Target, Endonuclease VII: MSDAAKGNPGYRSQDKGHKRKPCIDCVAESEINGTPLPRRKAPYPGPRCHTHSRLKKNQRRDMTREQRWERVYSISADQYWAIYEAQNGCCAICQKSKGLSKKLSVDHDHSCCSGPTSCGNCVRSLLCTMCNRFLGHIGDSVEAAQRMVDYLVDPPGRRVLDNWED

Starting minibinder: MSRFERLLERFVRRLLRRLALGMSPYYAYHLLKEELEERAKGGSSSEQREYAEVARELRAIKREYLRIRASQ

Predicted structure:
């Protein structure tokens, strides 16, 4: 009936003599699991459906990220994820960010390795971007962190306001 | 099959699939443990015990997987 599909780039008509190929990973899973092949087909011209294309892209990104951890921070992927599990799957400081979209950063003691690269022995934990920048703001300083505790316990502005004269 | 055995089988299958796809055993376990903990929040004492037992079995499988991998 409609021939709109013929002139549309990126669309593959189911007209006579032409069919889109199934997703290669769906076929493999169907054969291994003994399940029916899913109805969704691979986008033209790619070999994978959207789901498996996303999975493959994520897998490649994960491997590149893991190689960087080893190169920059001298920790393996197993060590990274073991730390993540030990931190209950969130930033060690704020205990809120899970690093789902942007993975948690590897933090290290800059008094040991002053630059962005770690020998591995000075790795501390995994932090979100916000908490990592916050440590930088306070100079990675225990004394500065203690001043923040003191501030919250006894803010000097409260002393001024509690003693305010008319 | 009991409710517990069906639950255990589902989560074990999910763990093994993630390992086969190359996900870190530590991360794969953590995600499933977190899901089990979330399910437990609304459950009876019996259900909470079942979810905790499933999590323990997944942890044991993670540890055995790591042991076997290290021996290769």
């Amino acid at each position: 009936m409609s021939d709109a599909a013929k002139g549309n780039p990126g669309y593959r008509s189911q007209d006579k003599g032409h069919k889109r190929k199934p997703c290669i990973d769906c076929v493999a899973e169907s054969e291994i699991n003994g399940t029916p092949l899913p109805r969704r087909k691979a986008p033209y011209p790619g070999p994978r459906c959207h789901t498996h294309s996303r999975l493959k892209k994520n897998q490649r990104r994960d491997m590149t990220r893991e190689q960087r951890w080893e190169r920059v921070y001298s920790i393996s992927a197993d060590q990274y994820w073991a730390i993540y599990e030990a931190q209950n799957g969130c930033c060690a400081i704020c205990q809120k960010s899970k690093g789902l979209s942007k993975k948690l950063s590897v933090d290290h003691d800059h008094s040991c390795c002053s630059g962005p690269t770690s020998c591995g022995n000075c790795v501390r934990s995994l932090l979100c971007t916000m908490c990592n920048r916050f440590l930088g703001h306070i100079g990675d300083s225990v004394e500065a962190a203690q001043r923040m505790v003191d501030y919250l316990v006894d803010p000097p502005g409260r002393r001024v306001l509690d003693n305010w004269e008319d | 099959m009991s409710r517990f055995e069906r639950l255990l089988e589902r989560f074990v299958r999910r763990l093994l699939r993630r390992l086969a796809l190359g996900m870190s055993p530590y991360y794969a376990y953590h995600l499933l443990k977190e899901e089990l903990e979330e399910r437990a929040k609304g459950g009876s004492s019996s259900e909470q015990r079942e979810y905790a037992e499933v999590a323990r079995e997944l942890r044991a499988i993670k540890r055995e997987y790591l042991r076997i991998r290290a021996s290769q």

All structures and binding changes here are computed predictions, and none is confirmed by measurement.

## Trial 1

Problem: Is the Tyr29Glu + Arg69Ala variant predicted to gain or lose affinity against the starting baseline?

Solution: It is predicted to lose affinity. In the binder, Tyr29 on helix 2 rests against target Glu85, and Arg69 on helix 3 forms a salt bridge with target Asp78. The variant cannot be placed confidently on the target. Putting one acid beside another while removing a favorable charge pair plausibly explains the loss.

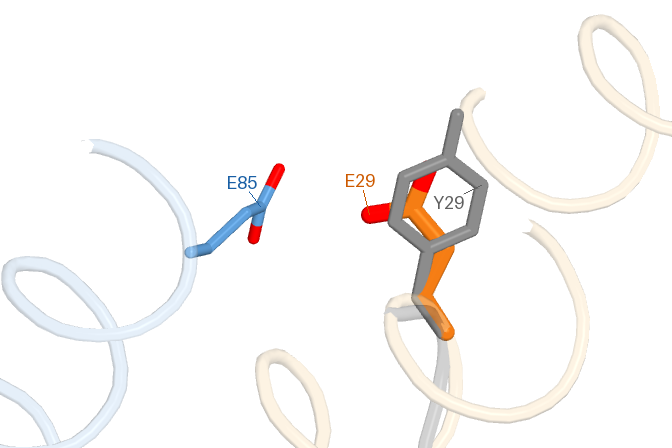
Tyr29Glu is overlaid on the baseline pose beside target Glu85, with the old side chain gray, the new one orange and target residues blue. Each close-up shows one of several predicted models, with close polar atoms joined by dashes; the text goes by what most predictions agree on, which may be fewer bonds.

## Trial 2

Problem: What is the predicted binding verdict on Tyr27Val + Glu34Gln?

Solution: Unfavorable, with weaker binding expected. On binder helix 2, Tyr27 lies against target Trp81 and Tyr84, while Glu34 pairs with target Lys98. No reliable pose emerges. Valine has less reach and glutamine has no charge, so either could be responsible.

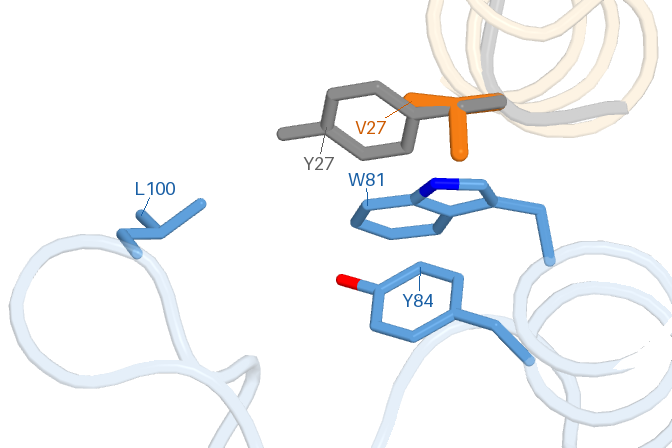
Tyr27Val is overlaid on the baseline pose near target Trp81, Tyr84 and Leu100.

## Trial 3

Problem: Identify the modelled impact of Met23Glu + Tyr26Arg + Tyr27Lys + His30Phe on binding strength.

Solution: Predicted strength increases, and this becomes the baseline. The binder shifts position. Arg26 keeps the tyrosine's contacts with target Trp81 and Ala82, leaves Asp78 and forms a salt bridge with Glu85. Lys27 stays on target Trp81 but trades Tyr84 for salt bridges with Asp62 and Glu66. Phe30 lies against target Trp81, Tyr84 and Glu85, where histidine met Tyr84, Asn88 and Gly89. In the binder's loop, Glu23 grazes target Gln59, whereas methionine had no lasting partner.

Long basic side chains seem to suit this surface, covering the tryptophan with their carbon stems while their tips reach nearby acids. No single mutation can be credited, however.

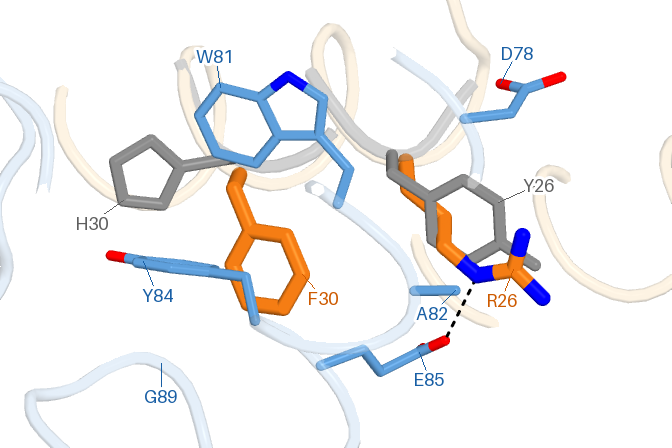
Tyr26Arg + His30Phe is shown near target Trp81, Tyr84 and Glu85, with the old binder overlaid on the new pose.

## Trial 4

Problem: Is Arg17Glu + Phe30Met predicted to undermine what the baseline does well?

Solution: Yes, predicted binding weakens. Arg17, on binder helix 1, has a salt bridge to target Glu29, a hydrogen bond to His52 and packing against Thr51 and Leu55. The variant's placement is uncertain. Charge reversal may disrupt this arrangement, and methionine may cover target Trp81 and Tyr84 less well than Phe30's flat ring.

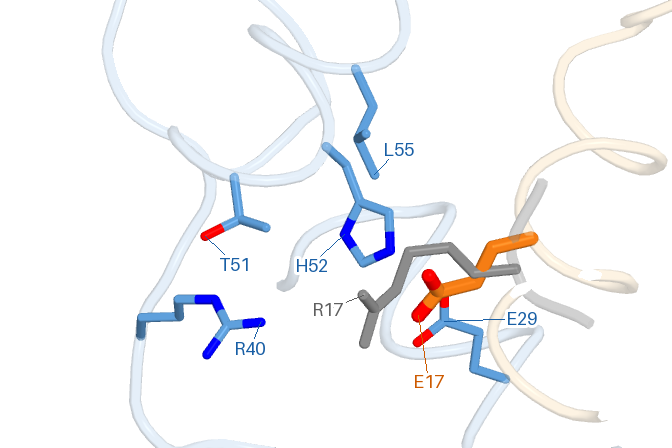
Arg17Glu is shown near target Glu29, Arg40, His52 and Leu55.

## Trial 5

Problem: Explain whether Glu23Leu + Glu34Lys gains or loses predicted affinity.

Solution: It loses a great deal of predicted affinity, and no dependable pose is found. Binder Glu23 only brushes target Gln59, but Glu34 pairs with target Lys98 and touches Leu100. Facing Lys98 with another lysine is a plausible cause, though the loop mutation may contribute.

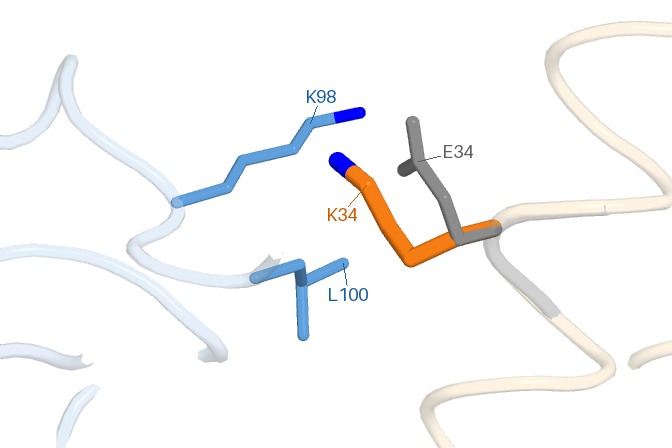
Glu34Lys is overlaid on the baseline pose beside target Lys98 and Leu100.

## Trial 6

Problem: What verdict does the model give on Arg26Ala + Arg69Met?

Solution: Strongly unfavorable, with much weaker predicted binding. Binder Arg26 and Arg69 pair with Glu85 and Asp78 on the same target helix. Neither replacement is charged, and alanine is probably too short to preserve the packing on target Trp81 and Ala82. These losses could explain why the variant has no convincing pose.

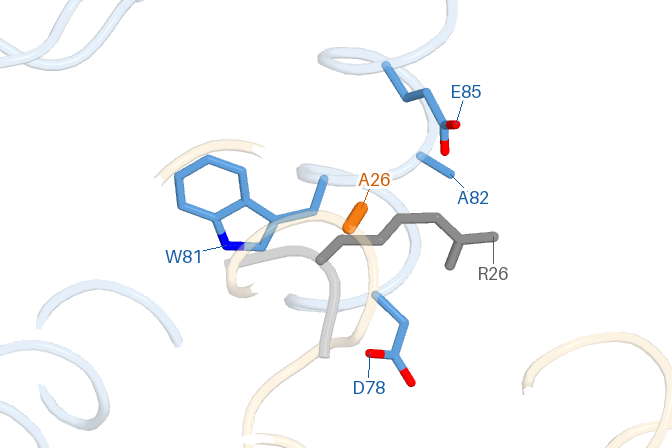
Arg26Ala is shown near target Asp78, Trp81, Ala82 and Glu85.

## Trial 7

Problem: How does Leu16Phe + Arg26Ala affect computed binding strength?

Solution: Computed strength decreases. Leu16, on binder helix 1, touches target Asn33, and the variant's pose is too uncertain to show whether a ring fits there. Arg26Ala again removes the charge that pairs with target Glu85. Its recurrence suggests that the arginine matters, without isolating its effect.

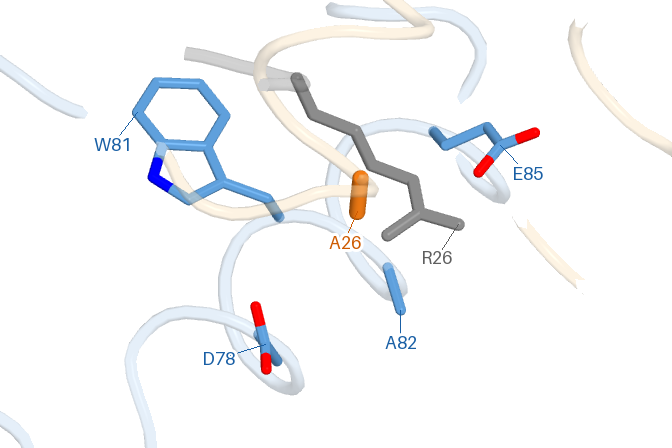
Arg26Ala is shown beside the target helix bearing Trp81 and Glu85.

## Trial 8

Problem: Does Arg17Lys + Glu37Trp undermine the baseline's predicted binding?

Solution: Yes, weaker binding is expected, with no trustworthy pose. Lysine keeps binder Arg17's charge but may not reproduce its bonds to target Glu29 and His52. On helix 2, a bulky, neutral tryptophan cannot maintain Glu37's salt bridge with target Lys98.

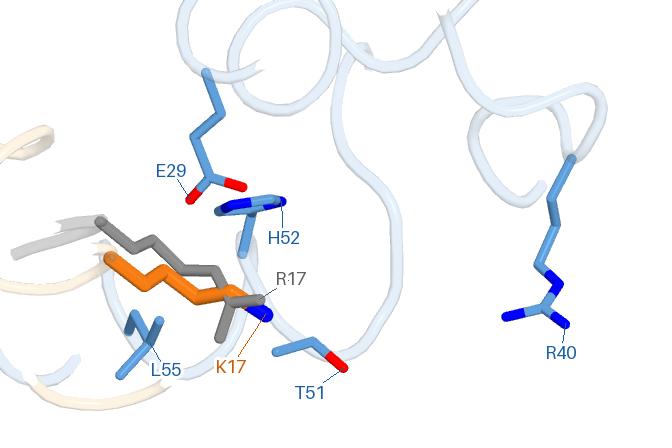
Arg17Lys is shown near target Glu29, Thr51, His52 and Leu55.

## Trial 9

Problem: Is Leu21Ile + Glu23Arg expected to gain or lose affinity?

Solution: It is expected to lose affinity sharply. At the end of binder helix 1, Leu21 nestles among target Asp25, His52, Leu55 and Gln59, while Glu23 makes only glancing contact with Gln59. The variant finds no clear placement. Isoleucine branches nearer the backbone and arginine reverses a charge, but the contacts do not explain so large a drop.

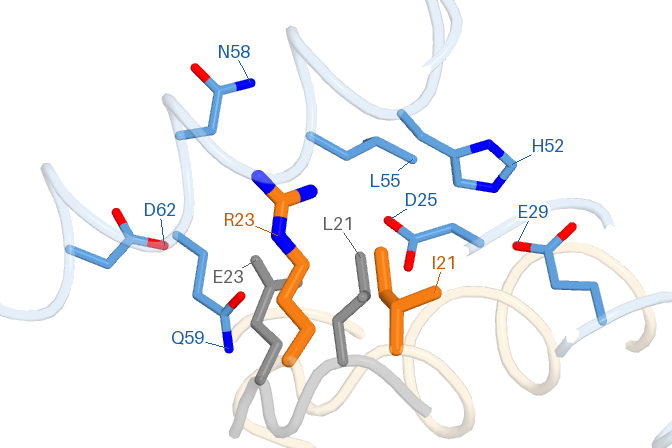
Leu21Ile + Glu23Arg is shown near target Asp25, His52, Leu55, Gln59 and Asp62.

## Trial 10

Problem: What is the computed verdict on Arg17Lys + Arg18Asn + Arg26Gln + Glu37Ser?

Solution: Very unfavorable, with far weaker binding predicted and the pose unresolved. Neutral residues at binder positions 26 and 37 forfeit salt bridges with target Glu85 and Lys98. Asn18 may fall short of target Leu55, which Arg18 touches, and Lys17 may disturb the bonds to Glu29 and His52. The blame cannot be apportioned.

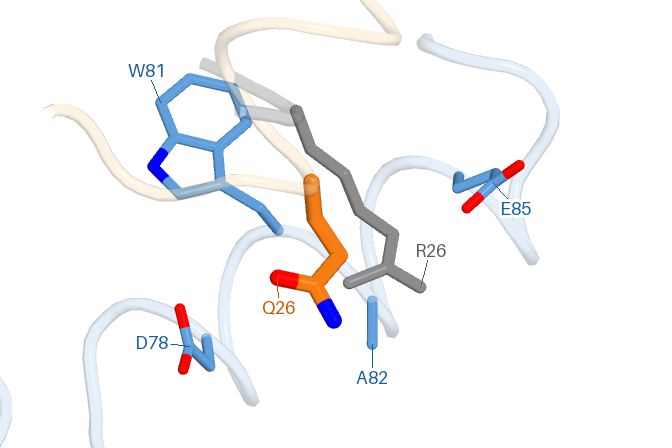
Arg26Gln is shown near target Trp81, Ala82 and Glu85.

## Trial 11

Problem: Identify the predicted impact of Glu34Tyr on binding strength.

Solution: Predicted strength increases, making this the new baseline. Binder position 34 gives up its salt bridge but still touches target Lys98 and Leu100. The ring also reaches target Tyr84 and Gly89, and the tyrosine hydrogen-bonds to the Gly89 backbone. This lone mutation suggests that broad packing with a hydrogen bond is worth more here than the charge pair.

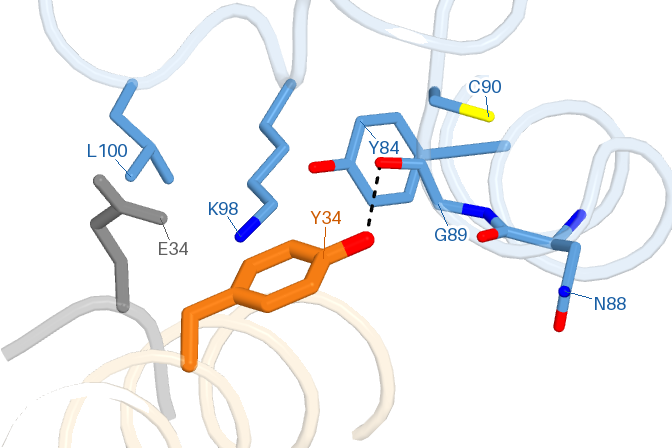
Glu34Tyr is shown among target Tyr84, Gly89, Lys98 and Leu100.

## Trial 12

Problem: In the model, does Leu21Glu + Tyr34Phe undermine the baseline's strengths?

Solution: Yes, modelled binding weakens. Binder Phe34, lacking the hydroxyl, keeps target Lys98 and Leu100 but loses Tyr84 and the hydrogen bond to Gly89. Glu21 only skims target Gln59, whereas leucine touched Leu55 and bonded to Gln59 through its backbone. Both sites lose contacts, so both may contribute.

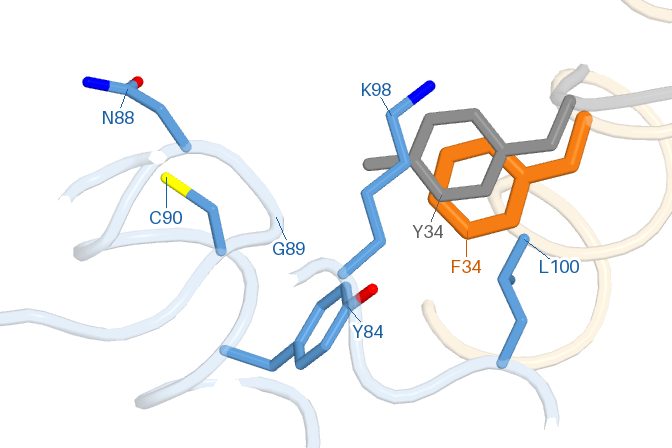
Tyr34Phe is shown among target Tyr84, Gly89, Lys98 and Leu100.

## Trial 13

Problem: Explain whether Arg10Val + Tyr34Trp gains or loses modelled affinity.

Solution: It gains modelled affinity and takes over as the baseline. Binder Trp34 retains the packing against target Gly89, Lys98 and Leu100, and hydrogen-bonds to Tyr84 instead of Gly89. A larger ring that still offers a donor seems well suited here. Position 10, on binder helix 1, has no persistent target contact before or after, although an indirect contribution remains possible.

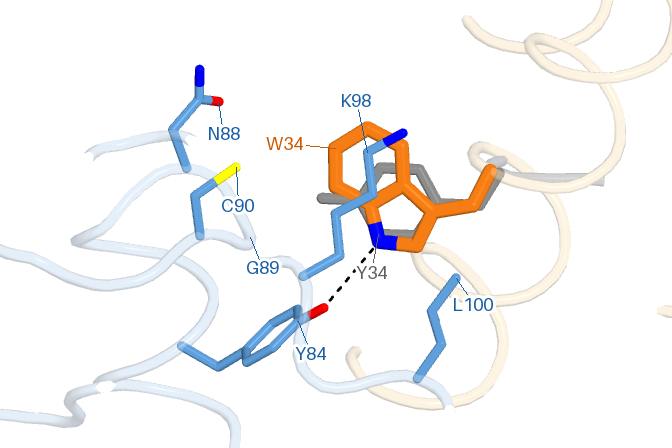
Tyr34Trp is shown among target Tyr84, Gly89, Lys98 and Leu100.

## Trial 14

Problem: What is the predicted verdict on Arg17Asp + Leu21Asp?

Solution: Favorable, with stronger binding predicted, so the baseline takes both mutations. The pose shifts. Binder position 17 leaves target Glu29, His52 and Leu55 for salt bridges with Arg48 and Lys56. Position 21 exchanges its backbone hydrogen bond to target Gln59 for salt bridges with Lys56 and Arg60. Binder Leu7 and Val10 now meet target Ile32, with Val10 also touching Ala28.

The aspartates apparently draw helix 1 toward a basic patch. Variants with glutamate at just one of these positions fared worse, but they carried other mutations, so whether the gain needs the pairing, the shorter side chain or the newer baseline is unclear.

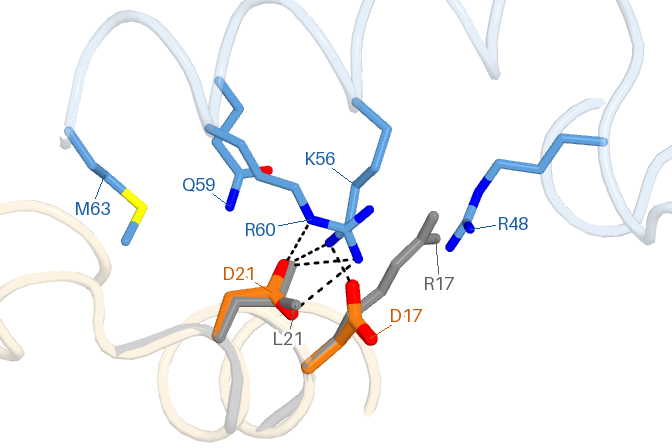
Arg17Asp + Leu21Asp is shown near target Arg48, Lys56 and Arg60, with the old binder overlaid on the new pose.

## Trial 15

Problem: What effect is Arg6Gln expected to have on binding strength?

Solution: Expected strength decreases. Arg6, early in binder helix 1, lies against target Glu31, while glutamine has no stable partner. Binder Arg14 and Arg39 also lose their salt bridges with target Glu29, despite new hydrogen bonds elsewhere. Arginine's length and charge may help hold the helix against this acidic region.

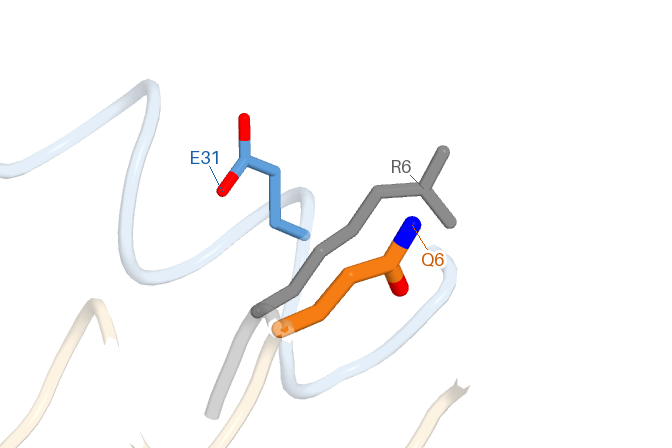
Arg6Gln is shown beside target Glu31.

## Trial 16

Problem: Is Arg3Asn + Arg6Asn predicted to undermine the baseline's hold on the target?

Solution: Yes, predicted binding is far weaker. Neither asparagine keeps contact, whereas binder Arg3 brushed target Ile32 and Arg6 met Glu31. Binder Leu7, Val10 and Arg14 also lose their contacts with target Ile32, Ala28 and Glu29, respectively. Short, neutral asparagine is a poor helix former and may loosen this whole end.

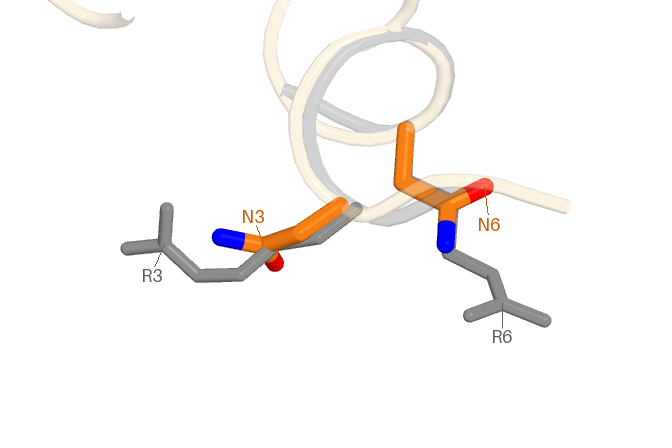
Arg3Asn + Arg6Asn is shown with the old binder overlaid on the new pose and no target residue close enough to draw.

## What the predictions favor

The best design comes from trial 14 and carries Arg10Val + Arg17Asp + Leu21Asp + Met23Glu + Tyr26Arg + Tyr27Lys + His30Phe + Glu34Trp. It has a confidently modelled interface and is predicted to bind far better than the start.

Final sequence: MSRFERLLEVFVRRLLDRLADGESPRKAYFLLKWELEERAKGGSSSEQREYAEVARELRAIKREYLRIRASQ

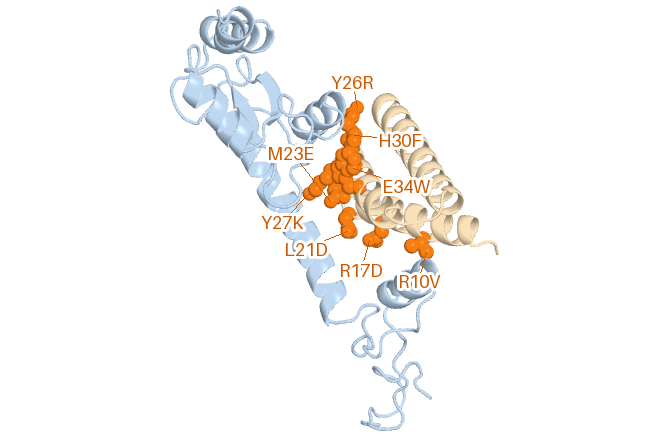
The final complex shows the target in pale blue, the binder in pale orange and side chains that differ from the start as orange spheres.

On binder helix 2, the predictions favor long basic residues at 26 and 27, covering target Trp81 and reaching Glu85, Asp62 and Glu66. They favor phenylalanine at 30 against target Tyr84, and at 34 a hydrogen-bonding aromatic, such as tryptophan, beside target Gly89, Lys98 and Leu100. On helix 3, binder Lys62 and Arg69 complement target Glu85 and Asp78.

On binder helix 1, they favor aspartates at 17 and 21 together, facing target Arg48, Lys56 and Arg60. Nonpolar residues at 7, 10 and 11 cover target Ile32, while arginines at 6 and 14 meet target Glu31 and Glu29.

They argue against removing the binder's arginine at 6, 26 or 69, placing lysine at 34, or putting an acid at 29. The evidence is most direct at positions 6 and 34, since the other preferences rest on combined mutations or modelled contacts alone.